Q: The target is kinesin light chain from Rotaria sp. Silwood2, possibly one domain of it.
Target sequence: MFANCHMDIDRAMYDITSYDNALKHYEASLTIRKNELGECHSEVGISYSCIGAALCRQGEMHRSLENLHRTIKIQEQTLPSNNLELAETYNSLGLAYFTLNNLQQVANYFQKSLNIHLQILPEDHPAIRFAYNNLSRVLENDQRYEQVLLVHVKRR
Starting binder, a 63-residue minibinder: MKELFKKNFTPEQRERFKAEAKNPLDFQLLAREIFREDGKSEDEFYEFMNSISVFGMLEIVKQ

Computed backbone of the complex, before any changes:
Amino acid sequence: MFANCHMDIDRAMYDITSYDNALKHYEASLTIRKNELGECHSEVGISYSCIGAALCRQGEMHRSLENLHRTIKIQEQTLPSNNLELAETYNSLGLAYFTLNNLQQVANYFQKSLNIHLQILPEDHPAIRFAYNNLSRVLENDQRYEQVLLVHVKRR
Amino acid sequence: MKELFKKNFTPEQRERFKAEAKNPLDFQLLAREIFREDGKSEDEFYEFMNSISVFGMLEIVKQ
Repeated sequence: MFANCHMDIDRAMYDITSYDNALKHYEASLTIRKNELGECHSEVGISYSCIGAALCRQGEMHRSLENLHRTIKIQEQTLPSNNLELAETYNSLGLAYFTLNNLQQVANYFQKSLNIHLQILPEDHPAIRFAYNNLSRVLENDQRYEQVLLVHVKRR
Repeated sequence: MKELFKKNFTPEQRERFKAEAKNPLDFQLLAREIFREDGKSEDEFYEFMNSISVFGMLEIVKQ
């Protein structure tokens, strides 16, 4: 998900000394894309995800979350429900909420990401193990034993 | 902090983590970028991430 942003602009976006310039570039691109393509277009979603990434690097996690939520709203309308980009956006939302210590939302979004990966990838795929392990550890840390047991039973 | 983190990254790359990875999301993004720069596969990236976990990422970025 966020990896696509460095492919879409000249290297200024990920220059550690010019995050403000990268953000200005992405916001200008967002405005142009909304005007030319409409608010519910996959390229507008990409702009929101890039803005979210830049804000995350600046430590603006609440603003990053706002942009990630706009990204996921567009992706849910424009991508197949079993799309890997959608799964990666759910994973990013989970990590953002983990940074904010909102473990209930972490579990919610890691579960959504896992469900998509299970539809697409072999059960022994490293990405499946990663998603399962992260979800299980978050649920155990939040002391929601019943949910951990349910995840274990249904995702084997 | 973690031996697996030190084993997978050069000192220069580890300094990038200190400068850029302030939270688990940043950590995952940077780790994926570095694995791609090093020519490693997505599977190798996920095997590394499995060895660290989301809680391990938090421990590393808090340093």
Structures and binding effects here are all computed; none has been measured. The first step makes the change Y46I, in the binder's helix 4. What happens?

A: Predicted binding is weaker, so the starting design remains the running best. Y46 packs on the target's P126, A127 and F130. The model gives no trustworthy placement for I46, so its contacts can't be compared one by one. A plausible reason for the drop is the loss of an aromatic ring that sits against a proline and a phenylalanine.

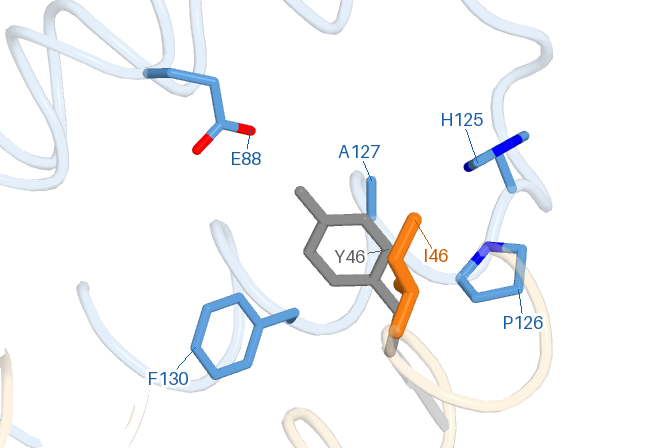
Y46I, with the old side chain gray, the new one orange and the target's E88, H125, P126, A127 and F130 blue; the variant is laid onto the earlier design's pose. Only one of the repeated predictions is pictured each time, with dashes for its possible hydrogen bonds; the text counts only contacts that most of the models share.

Q: The second step is D26S, near the start of the binder's helix 3. What does the calculation say?

A: It strongly favors the change, and D26S is carried forward. D26 packs on the target's C56 and forms a salt bridge with its R57. S26 still packs on both residues but has no charge to offer R57. Elsewhere, the binder's E20 gains a hydrogen bond to the target's Y19, while L25 lets go of F2 and F55 lets go of V138. Trading a salt bridge for simple packing would not usually suggest a large gain, and the contacts don't explain this one.

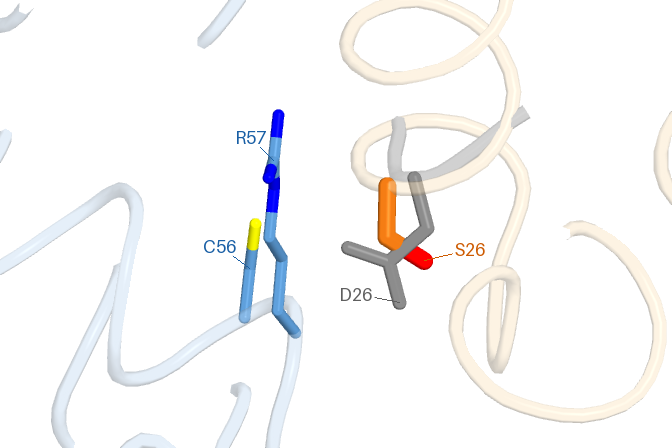
D26S beside the target's C56 and R57.

Q: With S26 in place, the next change is M49W, in helix 4. How does the bulkier ring do?

A: It ranks far worse than the running best and is dropped. Both M49 and W49 pack on the target's F130, so the direct contact survives. The neighbors fare differently: D43 no longer packs on P126, Y46 comes off F130, and N50 loses its side chain's hydrogen bond to the backbone of P126. The binder's E33 does gain a salt bridge with the target's R11, though R16 now sits near that same positive charge. The likely problem is size, with tryptophan disturbing the residues around it.

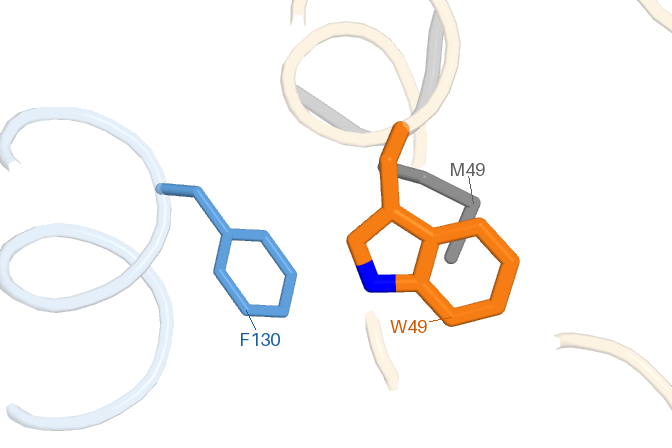
M49W beside the target's F130.

Q: Next comes V61L, close to the end of the binder's helix 5. Does it matter?

A: Hardly: predicted binding is about the same, and the running best keeps V61. Neither valine nor leucine makes a lasting contact with the target. The one difference noted is at the binder's K22, which now packs on the target's G59. A swap between two greasy side chains away from the interface would be expected to do little.

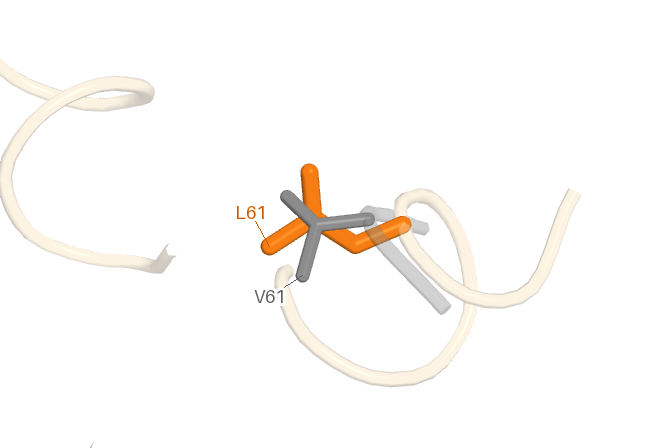
V61L, with no target residue close enough to be drawn.

Q: K22 itself, in the loop before helix 3, is changed next: K22Y. What is the result?

A: The change is disfavored by the calculation, and K22 stays. The lysine makes only light contact with the target's C56, R57 and G59; the tyrosine keeps just a light touch on R57. The added ring therefore finds no firm partner here, and the lost contacts may account for the weaker prediction.

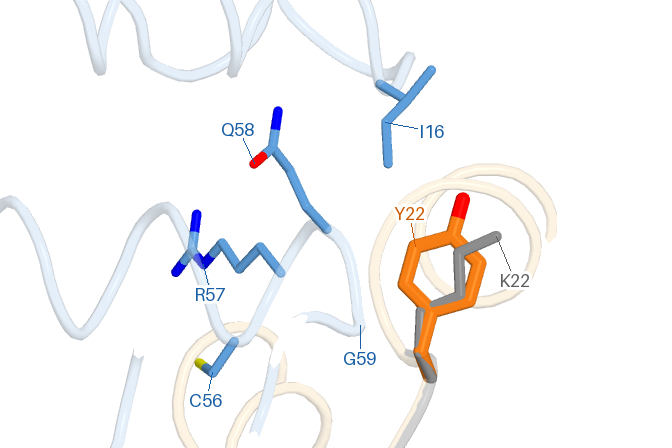
K22Y beside the target's I16, C56, R57, Q58 and G59.

Q: The next step is P24R, at the start of helix 3. How does a long, charged side chain compare with proline?

A: It ranks worse than the running best, which keeps P24. Proline and arginine both pack on the target's F98, but with R24 the binder's L58 loses its own packing on that ring. One reading is that a positive charge suits this greasy spot less well than a compact, uncharged side chain.

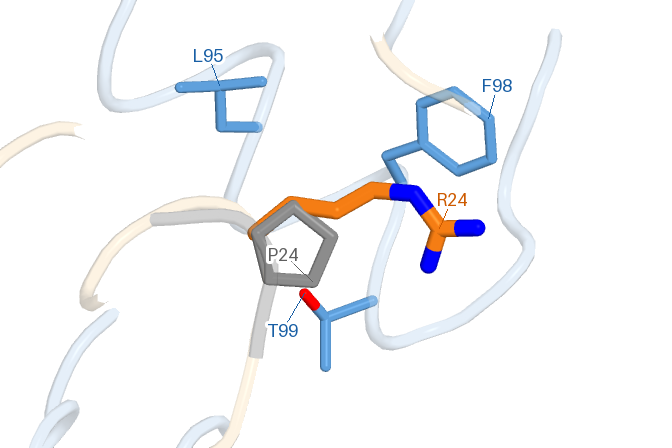
P24R beside the target's L95, F98 and T99.

Q: Now two changes come together: M49F in helix 4 plus F55L in helix 5. What does the pair do?

A: Together they make predicted binding much weaker, and neither is kept. F49 still packs on the target's F130, as M49 does. At the other site, F55 packs on F98, R137 and N141, whereas L55 loses F98 and only grazes the other two. D43 also comes away from P126, while E20 picks up packing on M13. The lost aromatic contact at position 55 is a likely contributor, but the two changes were never separated, so the blame can't be assigned.

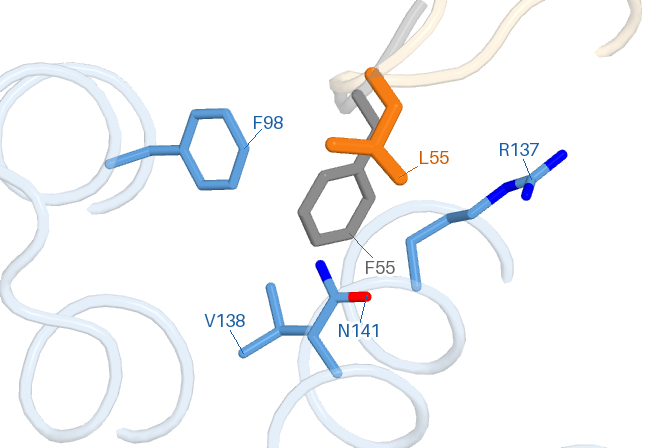
F55L, one of the two changes, beside the target's F98, R137, V138 and N141.

Q: L25A follows, in helix 3. What if that leucine is cut back?

A: Predicted binding is weaker, and L25 stays. The leucine packs on the target's C56, S92 and L95; alanine reaches only L95. F55 regains packing on V138, but that doesn't make up the difference. The simplest inference is that alanine is too small to fill this mostly greasy site.

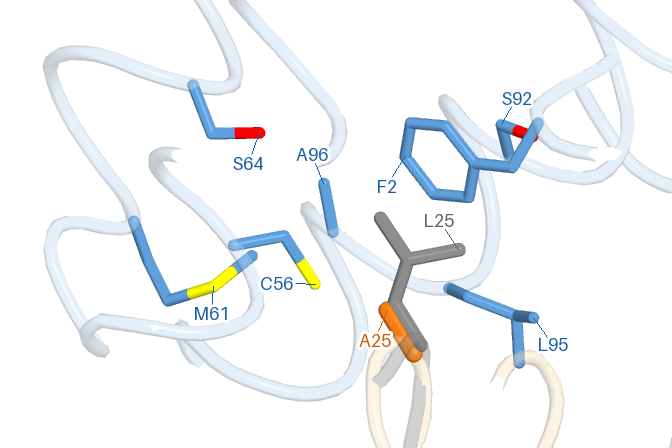
L25A beside the target's F2, C56, M61, S64, S92, L95 and A96.

Q: Another pair comes next: Q28F in helix 3 plus F55Y in helix 5. Where does it land?

A: The pair ranks better, and both changes join the running best. Q28 hydrogen-bonds to the target's N91 and packs on L95; F28 gives up that bond, keeps L95 and adds packing on F130. Y55 keeps F55's packing on F98 and R137, and now hydrogen-bonds to N141. Nearby, P24 gains packing on T99 and L25 on M61, although R16 again lies near the like charge of R11. Tyrosine can pair a greasy ring with a polar group, which fits its mixed surroundings, but the gain belongs to the two changes jointly.

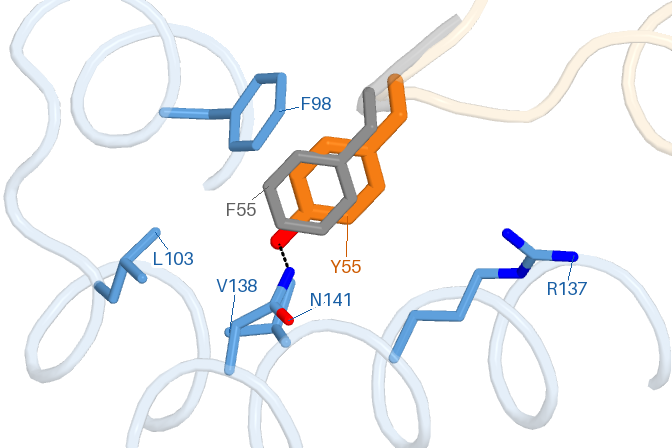
F55Y, one of the two changes, beside the target's F98, L103, R137, V138 and N141.

Q: On top of those, the next change is V54M, also in helix 5. Is the longer side chain any use?

A: Yes, in the predictions: it ranks better and becomes part of the running best. V54 packs on the target's F98, F110 and N134, and its backbone hydrogen-bonds to N134. M54 holds all three packing contacts and adds V106, though that backbone bond is no longer seen. Y46 also gains hydrogen bonds to E88 and N91, while E33 loses its salt bridge with R11. Methionine's greater length probably helps it fill this greasy pocket.

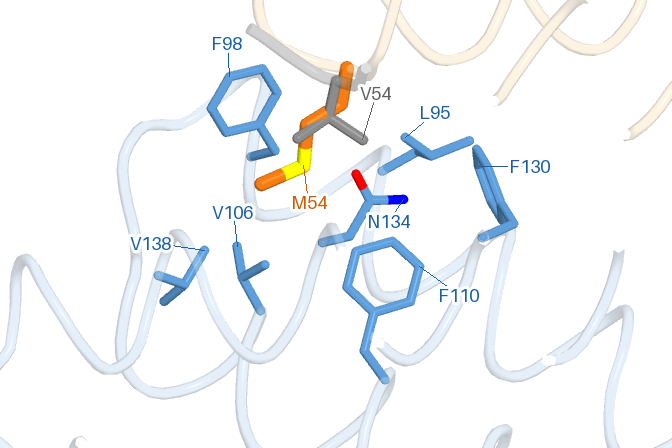
V54M beside the target's L95, F98, V106, F110, F130, N134 and V138.

Q: The following step trims helix 4 with N50A. What does losing the polar side chain do?

A: Predicted binding is stronger, and A50 is carried forward. N50's side chain hydrogen-bonds to the backbone of the target's P126 and F130, and packs on R129 and F130. A50 loses those bonds but keeps the packing, and its own backbone now hydrogen-bonds to N133. M54 gains packing on V138 and a backbone hydrogen bond to N134, while D43 loses P126. Perhaps the smaller residue allows a better fit around it, which would offset the lost bonds.

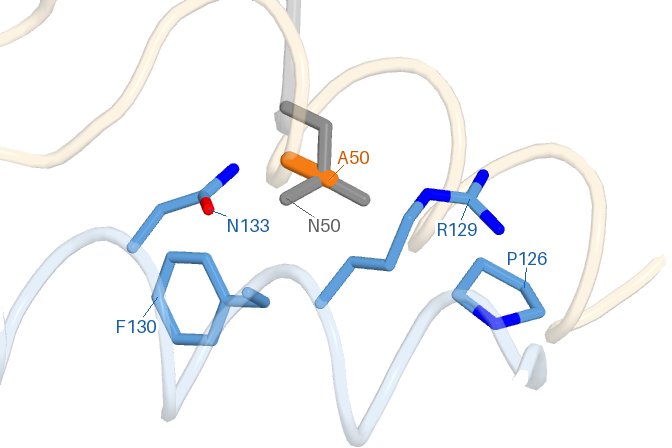
N50A beside the target's P126, R129, F130 and N133.

Q: L58A is next, in helix 5. Does this leucine earn its size?

A: Not visibly: the change ranks about the same, and the running best keeps L58. Leucine and alanine both pack on the target's F98. With that contact retained, the extra bulk seems to add little.

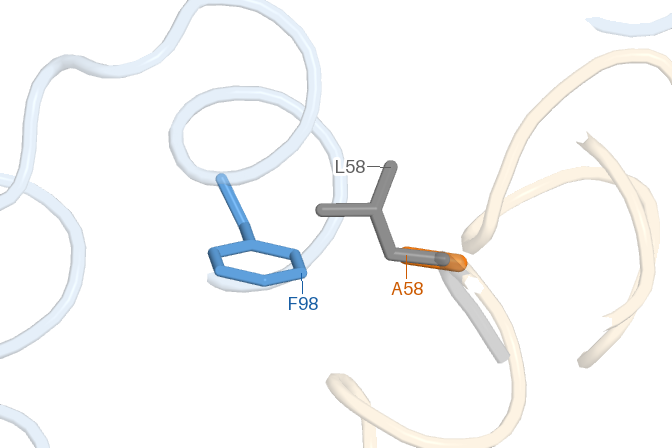
L58A beside the target's F98.

Q: Then R36S, in helix 3. What comes of removing this positive charge?

A: Predicted binding is essentially unchanged, and R36 stays. The arginine packs on the target's A3, and the serine makes no lasting contact. Alanine offers no charge for arginine to pair with, so this contact may be worth little.

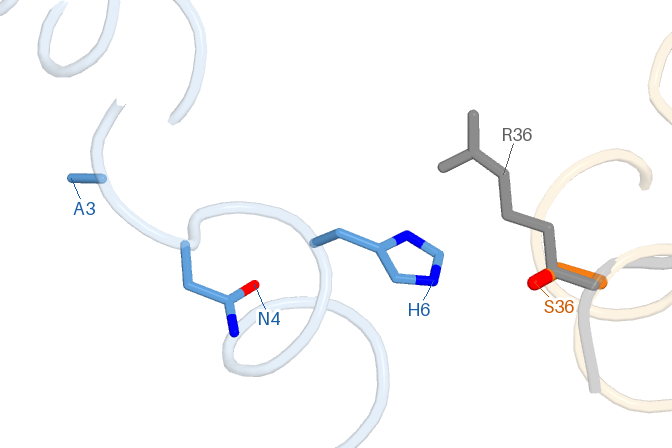
R36S beside the target's A3, N4 and H6.

Q: Position 24 returns with P24F. Does an aromatic ring suit this spot?

A: The calculation strongly disfavors it, and P24 is kept. F24 actually touches more of the target than proline does: it packs on L95 and T99 as well as F98, and its backbone hydrogen-bonds to T99. But M54 loses its packing on V106 and F110 and its backbone bond to N134. The large ring probably gains its contacts at the expense of M54's.

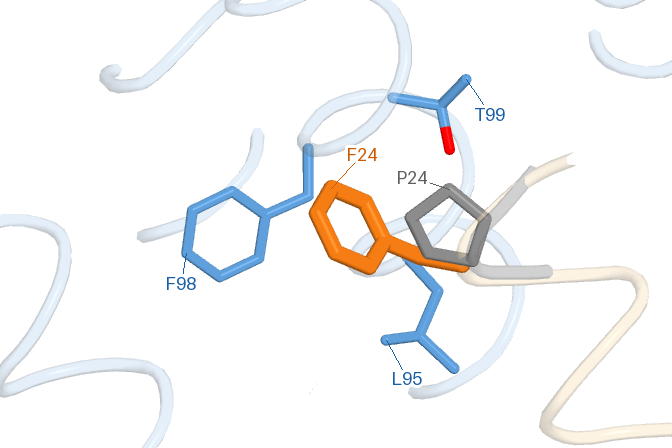
P24F beside the target's L95, F98 and T99.

Q: Position 50 is also revisited, with A50L. Would a larger greasy residue do better than alanine?

A: No, it ranks worse, and A50 stays. Alanine packs on the target's R129 and F130, with a backbone hydrogen bond to N133. Leucine packs on R129 and N133 but loses both F130 and that bond, and M54 comes off V138. Leucine is probably too bulky for this close contact.

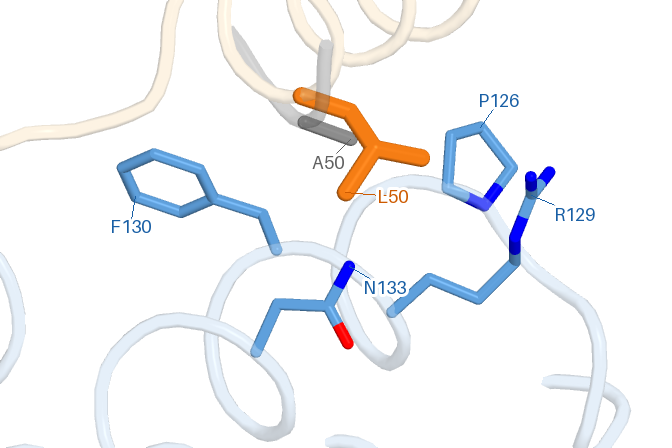
A50L beside the target's P126, R129, F130 and N133.

Q: The next step is F28H, in helix 3. How does histidine compare with phenylalanine?

A: The two are predicted to bind about equally well, and F28 stays. F28 packs on the target's L95 and F130; H28 keeps only L95. Losing the F130 contact costs little in the prediction, and the contacts don't show why.

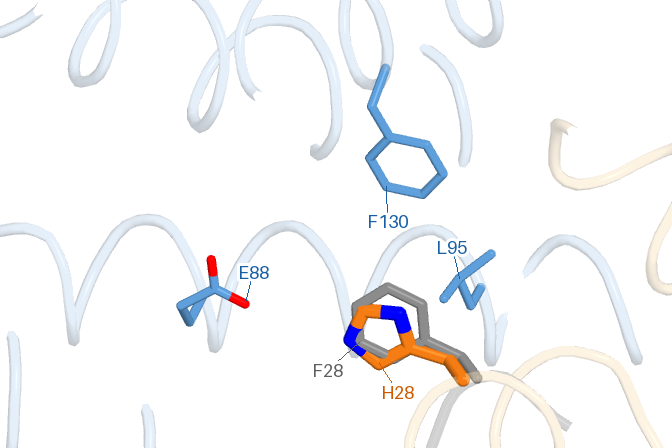
F28H beside the target's E88, L95 and F130.

Q: Which design is the overall best, then?

A: It is the starting design with D26S + Q28F + F55Y + V54M + N50A, and it is predicted to bind far better than the start.
Final binder sequence: MKELFKKNFTPEQRERFKAEAKNPLSFFLLAREIFREDGKSEDEFYEFMASISMYGMLEIVKQ

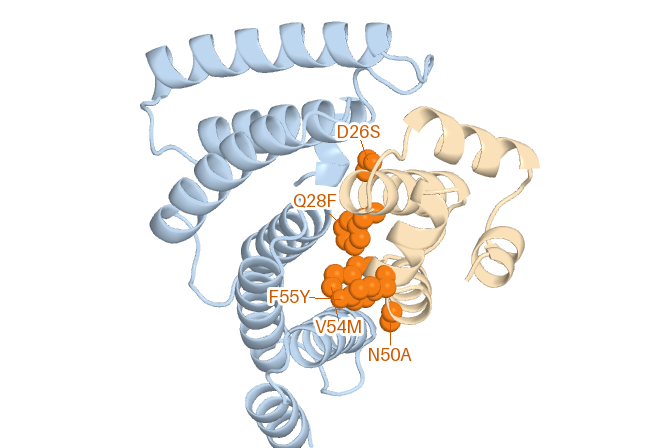
The whole final complex, with the target pale blue, the binder pale orange and the side chains that differ from the start shown as orange spheres.

Q: What does this target want from a binder?

A: The predictions favor greasy side chains of the right size around the target's F98, L95 and F130. L25 does better than alanine, and M54 better than valine. P24 outranks both arginine and phenylalanine, so that spot calls for something compact and uncharged. At position 50, alanine beats both asparagine and leucine, which argues for staying small.

Aromatic residues have their place too. Y46 is preferred to isoleucine against P126, A127 and F130. Y55 combines packing on F98 with a hydrogen bond to N141, though its support comes from a paired change. F28 arrived in that same pair, and histidine does about as well, so phenylalanine isn't shown to be essential there. M49 is best left alone: tryptophan ranks far worse, and phenylalanine was tried only in a losing pair.

Charge needs more caution. In the final model, E20 and E33 form salt bridges with the target's R57, R32 with E88, and E47 with R129, but none of these four was varied. A further acid at position 26 is disfavored relative to serine, despite its salt bridge with R57. K22 is preferred to tyrosine, while positions 36, 58 and 61 tolerate the changes tried. Above all, avoid bulk that wins a contact by disturbing its neighbors: a longer list of contacts did not rescue F24.